# Editing a nanobody against a YdhG-like protein

Our target was a YdhG-like domain-containing protein. Its site was a patch of strands and loops, bordered by helices.

The target sequence: MGTVDDALADLPEPGRSCLRHVVAVARSVAPEATEGVSYGMPALKLDGKPLVGVVAAAKHLSIFPFSPAIVEAVAGRLDGYSLSKGTIRFTAEHPLPDSVVEEIVRRRLAEIRP

The starting nanobody: QVQLVESGGGLVQAGGSLRLSCAASGRIDEDYTMGWFRQAPGKERESVAAIVLSVGSTHYADSVKGRFTISRDNSKNTVYLQMNSLKPEDTAVYYCAAMDILSGGLSSDLDYWGQGTQVTVSS

A model of the two together, with the target as the first chain:
């Protein structure tokens, strides 16, 4: 019933299930996180700050760590994925490993609560 | 420094339409989101609609889905909000914003806000 859950419910499969899984992994690392809108996108939030955002585009899915340092930190574990300074792109057919999602969230927690 | 200038607000009868425009004085980096917020008297400012510039995805508040459409014209650094089927509860000051995704909410120094445009919907 939150803003992230509502945004994901509108998506077609297989992207909906794929992004729901990413969010579930993120919540397992940060159970205190709430749902919200940050930077105009649906995002998990902690202490009023964006933790991670998830977006479906026409040909891919994306996770937004809201930190270029985090993208750099995990880049070596993401051969075969398309990265930008603030975005990690994937597909339901080539999903992100759970352990990488966990690392992204842990690093973001440390940025929010240093 | 980028300035955002809203236009298109005004008074309209319920059921009517308005189109808001937000012109940026310079290029907005693709690592920004651009969108619209609104604030009614006595209420907190809320997000209305946004475009994530790097991917082109759009997001809407539930209260406006199906009635409002956000769009952009990259050649003019302009974002639009088409507002249809307006209701008195849509009455608010509407703000255009460009928000830097890379700052992570840890600083608002690189976010830009317009001064706002009043939208009033009479019954």
């Amino acid at each position: 019933m939150g803003t992230v859950d509502d945004a994901l419910a509108d998506l077609p499969e297989p992207g909906r299930s794929c992004l729901r899984h990413v969010v579930a992994v993120a919540r397992s690392v940060a159970p205190e996180a709430t749902e919200g809108v940050s930077y105009g996108m649906p995002a998990l939030k902690l202490d009023g700050k964006p933790l991670v955002g998830v977006v479906a585009a026409a040909k891919h899915l994306s996770i937004f760590p809201f930190s270029p340092a985090i993208v750099e930190a995990v880049a070596g574990r993401l051969d075969g994925y398309s990265l930008s300074k603030g975005t990690i792109r994937f597909t339901a057919e080539h999903p992100l490993p759970d352990s990488v999602v966990e690392e992204i969230v842990r690093r973001r927690l440390a940025e929010i609560r240093p | 420094q980028v300035q955002l200038v809203e236009s298109g607000g005004g008074l309209v009868q319920a059921g009517g339409s308005l189109r808001l425009s937000c012109a940026a004085s310079g290029r907005i980096d693709e690592d920004y989101t651009m969108g619209w917020f609104r604030q009614a008297p006595g209420k907190e400012r809320e997000s209305v609609a946004a475009i994530v510039l790097s991917v082109g995805s759009t997001h809407y508040a539930d209260s406006v889905k199906g009635r409002f459409t956000i769009s952009r014209d990259n050649s003019k650094n302009t974002v639009y909000l088409q507002m249809n089927s307006l209701k008195p509860e849509d009455t608010a000051v509407y703000y255009c914003a460009a928000m830097d995704i890379l700052s992570g909410g840890l600083s608002s120094d690189l976010d830009y806000w317009g001064q706002g445009t009043q939208v009033t919907v009479s019954s």

Every structure and binding outcome here was computed, and none was measured. Numbering runs sequentially along each chain, without an antibody scheme.

Initially, the binder's CDR1 and CDR3 loops gathered around target Tyr39, while CDR2 lay against target Met41 and Phe64. Each candidate was made from the best design so far, which we'll call the reference.

## 1. Ile101Asn and Leu102Tyr

So, Ile101Asn with Leu102Tyr versus the reference: predicted binding was far weaker. In CDR3, Ile101 had touched target Tyr39, Met41, Phe64 and Phe66, and Leu102 target Pro68 and Lys85. Polar asparagine may have suited that oily patch poorly, but no reliable pose emerged.

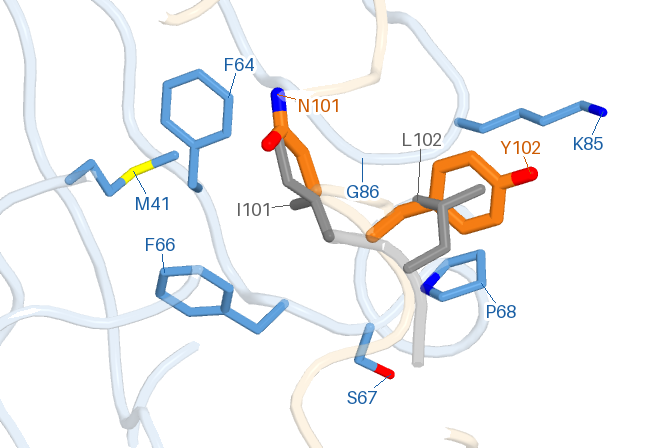
Ile101Asn and Leu102Tyr near target Phe64, Phe66 and Pro68, with old side chains gray, new ones orange and target residues blue. In every panel, a dashed line is a polar contact in that particular model; a bond that most other predictions lack is treated as absent in the text.

## 2. Leu102Ala

Predicted binding after Leu102Ala: improved. Alanine left target Pro68, kept Lys85 and made a backbone hydrogen bond with Ser67. Binder Asp29 and Glu30 gained salt bridges to target Lys85 and Arg89, respectively, suggesting the benefit lay partly elsewhere. This became the reference.

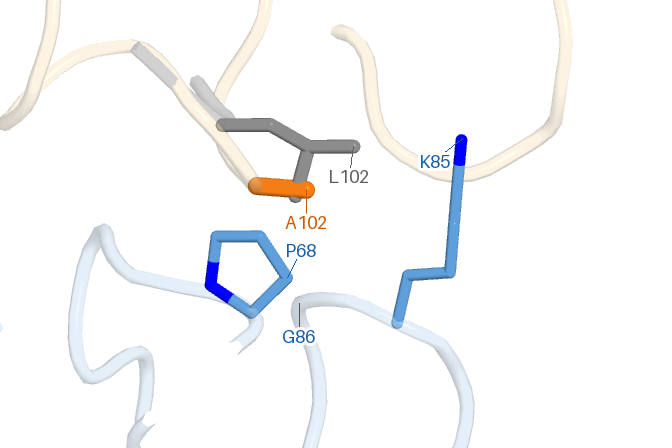
Leu102Ala beside target Pro68 and Lys85.

## 3. Val55Glu and Ser57Tyr

Carrying Val55Glu and Ser57Tyr in CDR2, the binder formed a far stronger modelled interaction than the reference. Glutamate kept valine's contacts with target His60 and Phe64, adding hydrogen bonds to His60 and Ser62 and a salt bridge to Arg89. Where serine had only grazed the surface, tyrosine covered target Met41, Pro42 and Val55. Both edits were carried forward.

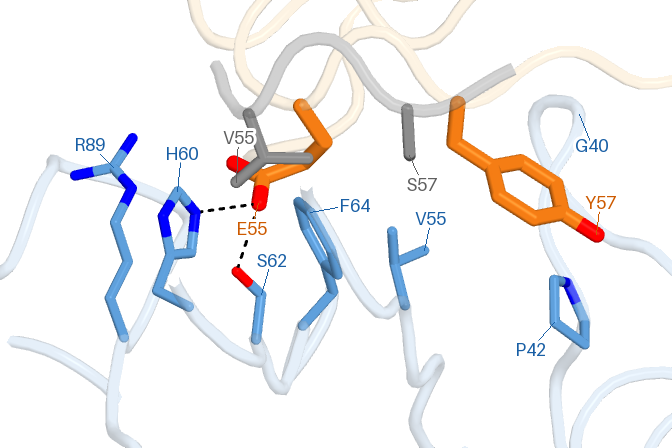
Val55Glu and Ser57Tyr among target Pro42, His60, Ser62 and Arg89.

## 4. Gly104Tyr and Gly105Tyr

Gly104Tyr with Gly105Tyr yielded a candidate predicted to grip far less firmly than the reference. The CDR3 glycines' backbone hydrogen bonds to target Tyr39, Phe66 and Arg108 vanished, and the tyrosines made little contact. Their bulk probably kept the backbone away.

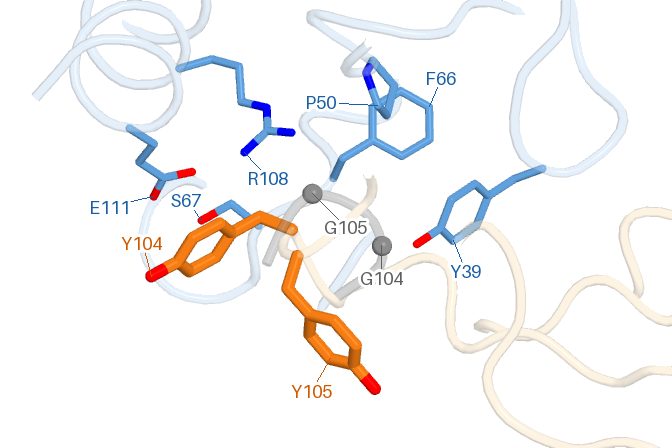
Gly104Tyr and Gly105Tyr near target Tyr39, Phe66 and Arg108.

## 5. Ser54Glu and Ile101Phe

Next came Ser54Glu with Ile101Phe, whose computed binding was stronger than the reference's. Binder position 54 remained at the fringe, while phenylalanine added target Tyr39 to isoleucine's contacts with Met41, Phe64 and Phe66. The ring plausibly suited this aromatic patch, though neither edit was tested alone. Both entered the reference.

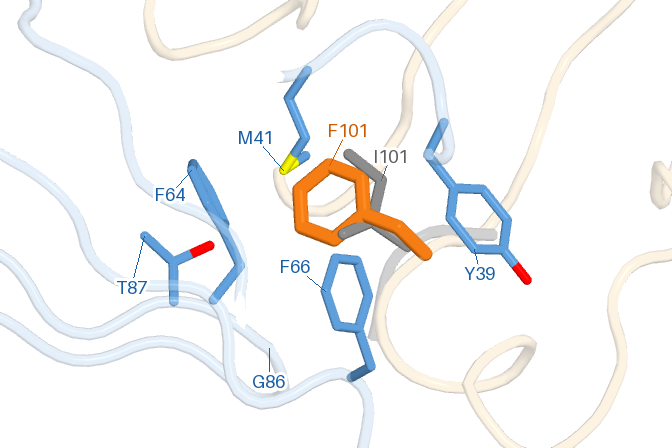
Ile101Phe among target Tyr39, Met41, Phe64 and Phe66.

## 6. Val52Asp and Ala102Val

When Val52Asp and Ala102Val were introduced, predicted binding was greatly weakened. Binder position 102 gained contacts, including target Pro68 and Gly86, while position 52 stayed against target Met41. Placing a charge against that hydrophobic residue may have been costly, though the edits weren't separated.

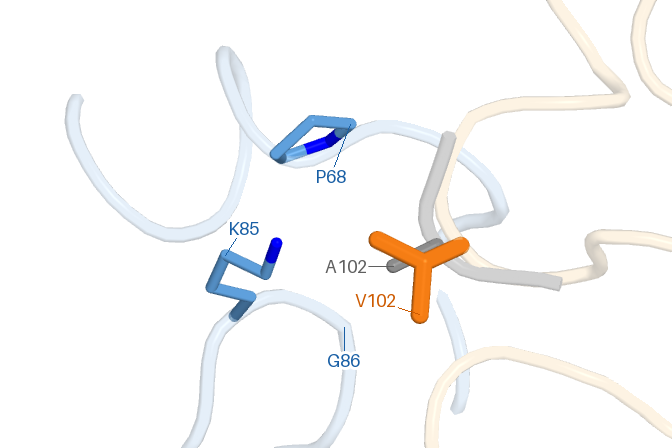
Ala102Val beside target Pro68, Lys85 and Gly86.

## 7. Asp31Trp and Leu106Phe

So, Asp31Trp with Leu106Phe versus the reference: modelled binding was weaker. Asp31, in CDR1, had hydrogen-bonded to target Ser84 and Thr87 and the backbone of Lys85 and Gly86. Tryptophan merely leaned on Lys85. Binder Phe106 gained packing against target Ser67 and Glu111, apparently too little to compensate.

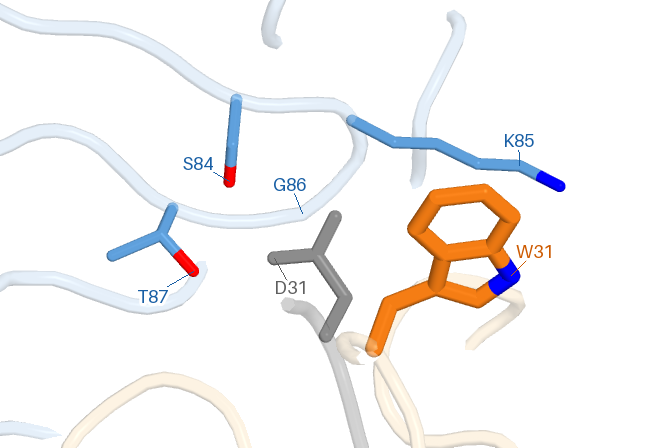
Asp31Trp beside target Ser84 through Thr87.

## 8. Tyr57Arg and Asp109Glu

Predicted binding after Tyr57Arg and Asp109Glu: sharply reduced. Arginine kept target Val55 but lost Met41 and Pro42. Binder position 109 had no lasting contact either way, so losing the ring was the likelier cause.

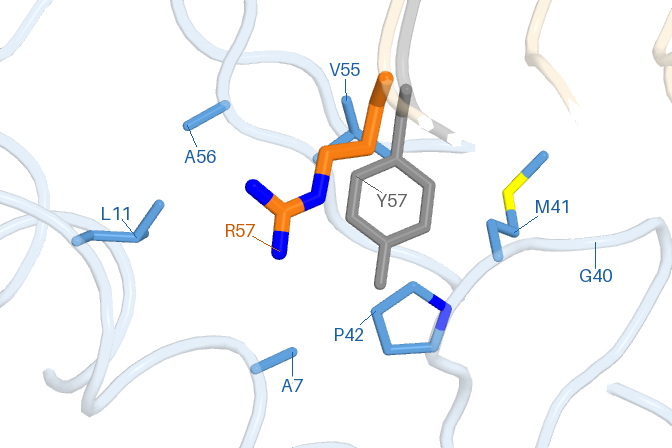
Tyr57Arg near target Met41, Pro42 and Val55.

## 9. Phe101Ile and Ala102Leu

Carrying Phe101Ile and Ala102Leu, the binder roughly matched the reference in computed binding. Position 101 lost target Met41, and position 102 regained target Pro68. The contacts didn't explain why undoing two accepted edits cost so little. The reference stayed.

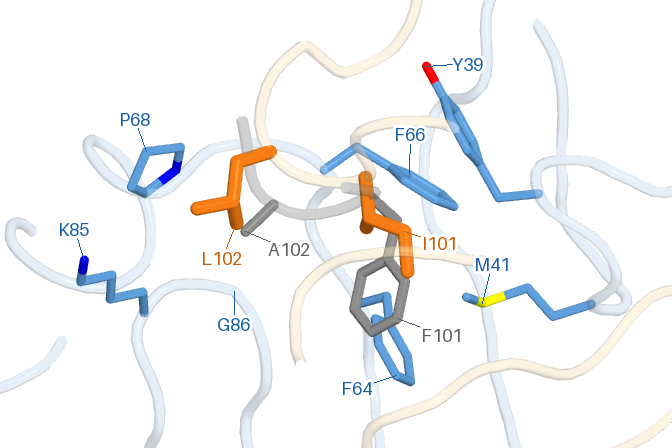
Phe101Ile and Ala102Leu near target Met41, Phe66 and Pro68.

## 10. Glu55Val

Glu55Val yielded a binder expected to grip less firmly than the reference. Valine still touched target Val55 and Ala57, but lost the bonds to His60, Ser62 and Arg89. Binder Glu54 picked up two of those partners, apparently without making up the loss. Here a single edit showed Glu55's value.

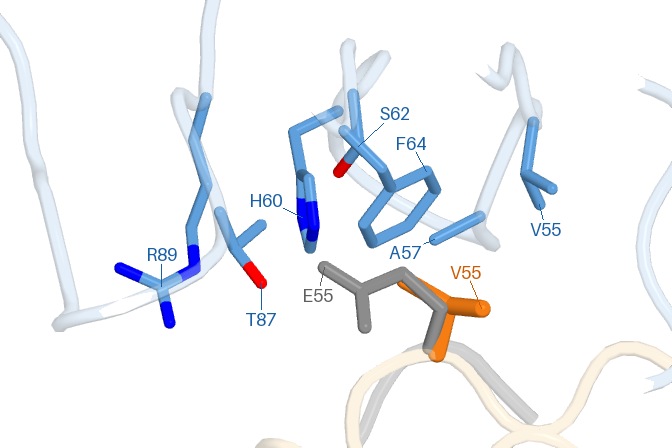
Glu55Val beside target His60, Ser62 and Arg89.

## 11. Glu30Asp and Glu55Val

Next came Glu30Asp with Glu55Val, whose predicted binding was weaker than the reference's. Position 55 again lost its polar bonds, and the shorter Asp30 no longer reached target Ser84 or Arg89. Since Glu55Val had also hurt alone, aspartate's share was unclear.

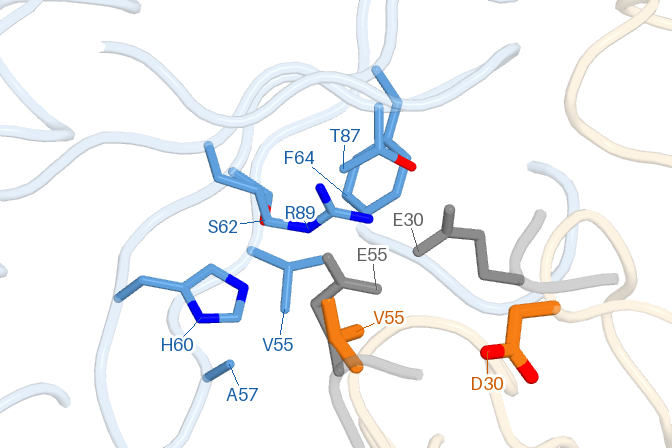
Glu30Asp and Glu55Val with target His60, Ser62 and Arg89.

## 12. Asp31His and Tyr57Asp

When Asp31His and Tyr57Asp were introduced, modelled binding fell steeply. Histidine touched target Lys85 without aspartate's hydrogen bonds, and binder position 57 lost target Met41 and Pro42. Either loss could have contributed.

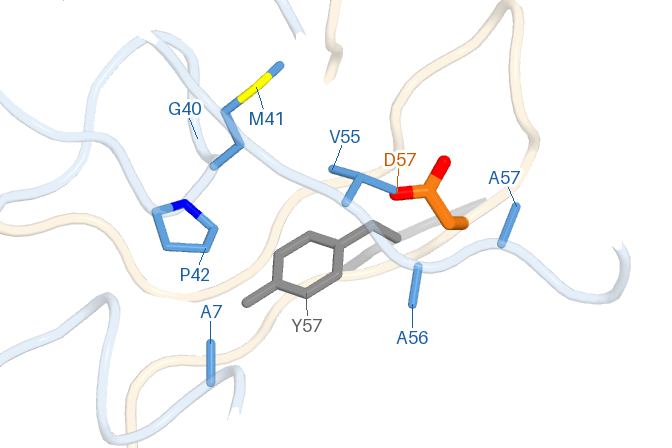
Tyr57Asp near target Met41, Pro42 and Val55.

## 13. Asp31Leu

So, Asp31Leu versus the reference: predicted binding was far weaker. Leucine, whose side chain cannot hydrogen-bond, found no stable contact. The pose shifted, and binder Glu30 lost target Arg89, suggesting that Asp31 had anchored CDR1.

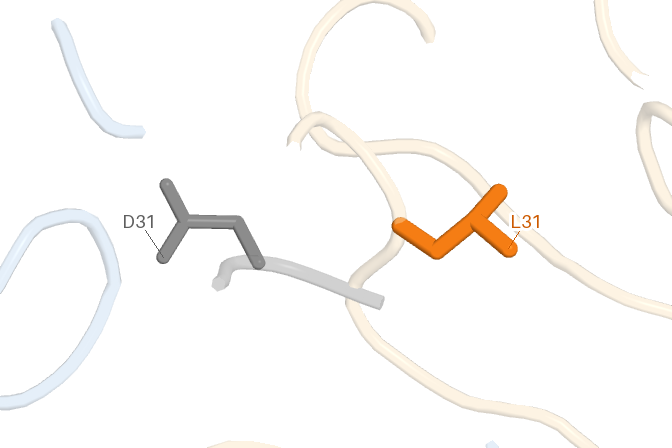
Asp31Leu, with the old binder laid onto the new pose.

## 14. Phe101Gln and Gly105Ala

Computed binding after Phe101Gln and Gly105Ala: reduced. Glutamine lost target Phe66, while alanine touched target Pro50 and traded a backbone hydrogen bond to Arg108 for one to Tyr39. Polarity in the oily patch or a rearranged CDR3 could have been responsible.

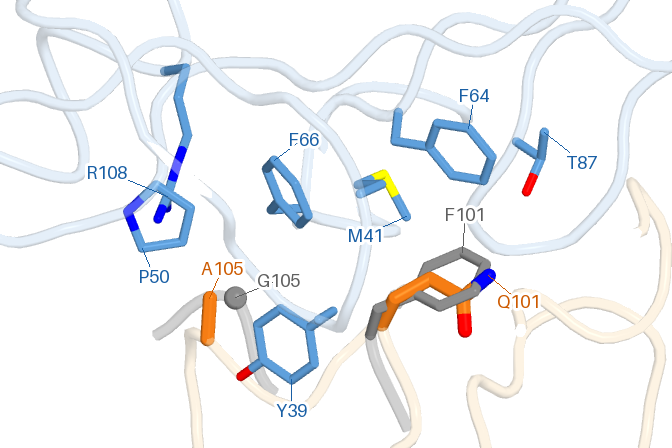
Phe101Gln and Gly105Ala near target Tyr39, Phe66 and Arg108.

## 15. Asp31Trp and Phe101Thr

Carrying Asp31Trp and Phe101Thr, the binder formed a weaker predicted interaction than the reference. Tryptophan again gave up the hydrogen bonds to target Ser84 through Thr87, and the smaller threonine lost target Met41. The first loss may have sufficed.

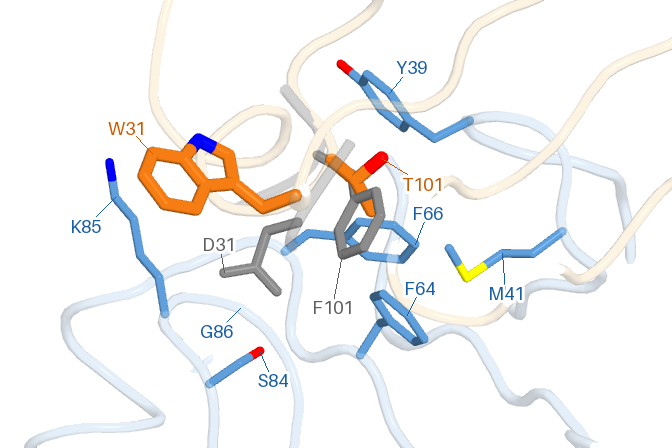
Asp31Trp and Phe101Thr with target Met41, Phe64 and Lys85.

## 16. Ala50Gln and Leu106His

Ala50Gln with Leu106His yielded a candidate modelled to grip about as firmly as the reference. Glutamine, in CDR2, settled against target Gly40, while histidine lost leucine's glancing contacts with target Arg108 and Glu111. Both positions seemed peripheral, and neither edit was kept.

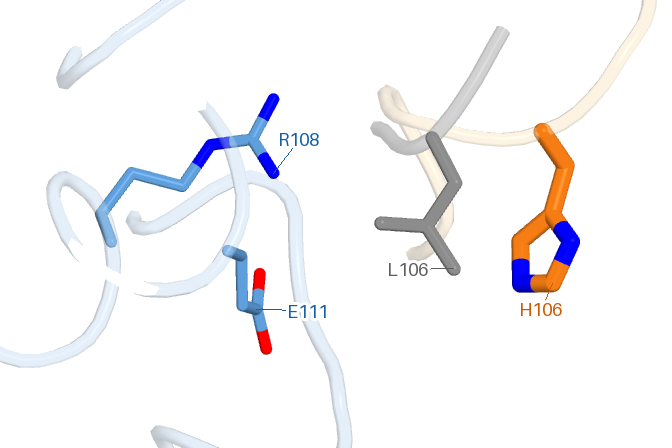
Leu106His near target Arg108 and Glu111.

## 17. Tyr57Trp

Next came Tyr57Trp, whose predicted binding was on par with the reference's. Tryptophan kept target Pro42 and Val55, lost Met41, and reached Ala7, Leu11 and Ala56. Another aromatic apparently served equally well, and tyrosine stayed.

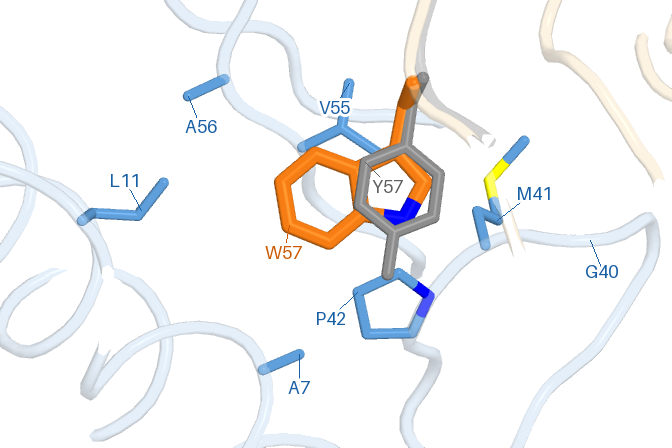
Tyr57Trp among target Ala7, Leu11, Pro42 and Val55.

## 18. Tyr57Asp and Ser103Leu

When Tyr57Asp and Ser103Leu were introduced, computed binding was greatly weakened. Leucine, in CDR3, rested more fully on target Pro68 than serine had, but aspartate lost target Met41 and Pro42. Replacing the ring with a charge was again the probable cause.

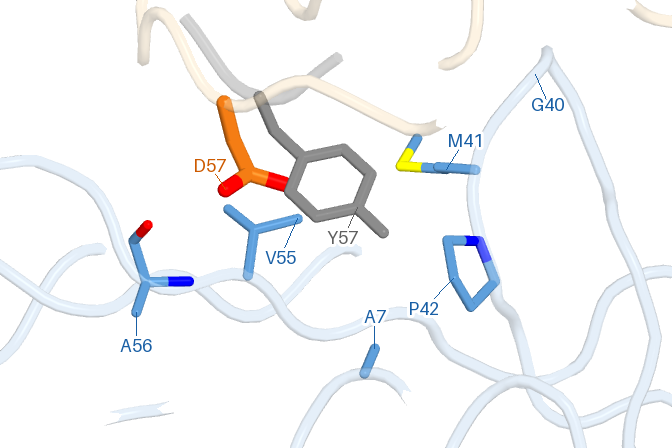
Tyr57Asp beside target Met41, Pro42 and Val55.

## What the target wanted

The overall best was candidate 5, carrying Ser54Glu, Val55Glu, Ser57Tyr, Ile101Phe and Leu102Ala. Its predicted binding was far stronger than the starting nanobody's.

Its sequence: QVQLVESGGGLVQAGGSLRLSCAASGRIDEDYTMGWFRQAPGKERESVAAIVLEEGYTHYADSVKGRFTISRDNSKNTVYLQMNSLKPEDTAVYYCAAMDFASGGLSSDLDYWGQGTQVTVSS

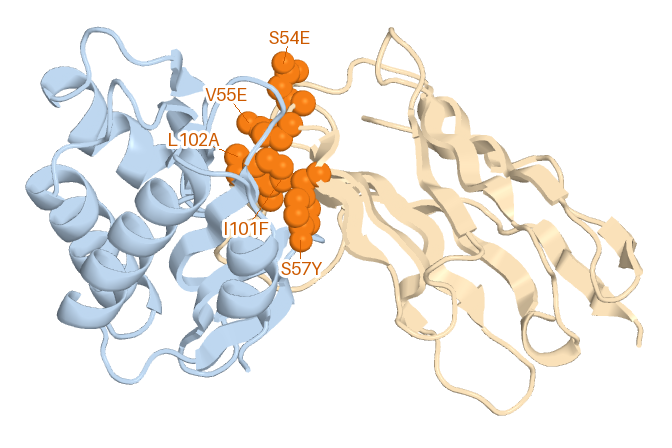
The final complex, with the target pale blue, the binder pale orange and side chains changed from the start as orange spheres.

The predictions favored acidic binder residues facing the polar side of the site: Asp31 for target Ser84 through Thr87, and Glu55 for target His60, Ser62 and Arg89. Binder Glu30 also paired with Arg89, though its worth was never isolated.

Against the hydrophobic surface around target Met41, they favored tyrosine or tryptophan at binder position 57. Paired edits also pointed, less certainly, to valine at 52, phenylalanine or isoleucine at 101, and glycines at 104 and 105. Position 102 accommodated alanine or leucine, depending on context.

They argued against replacing binder Asp31, putting charges at 52 or 57, making 101 polar, or crowding the CDR3 glycine positions with bulky rings.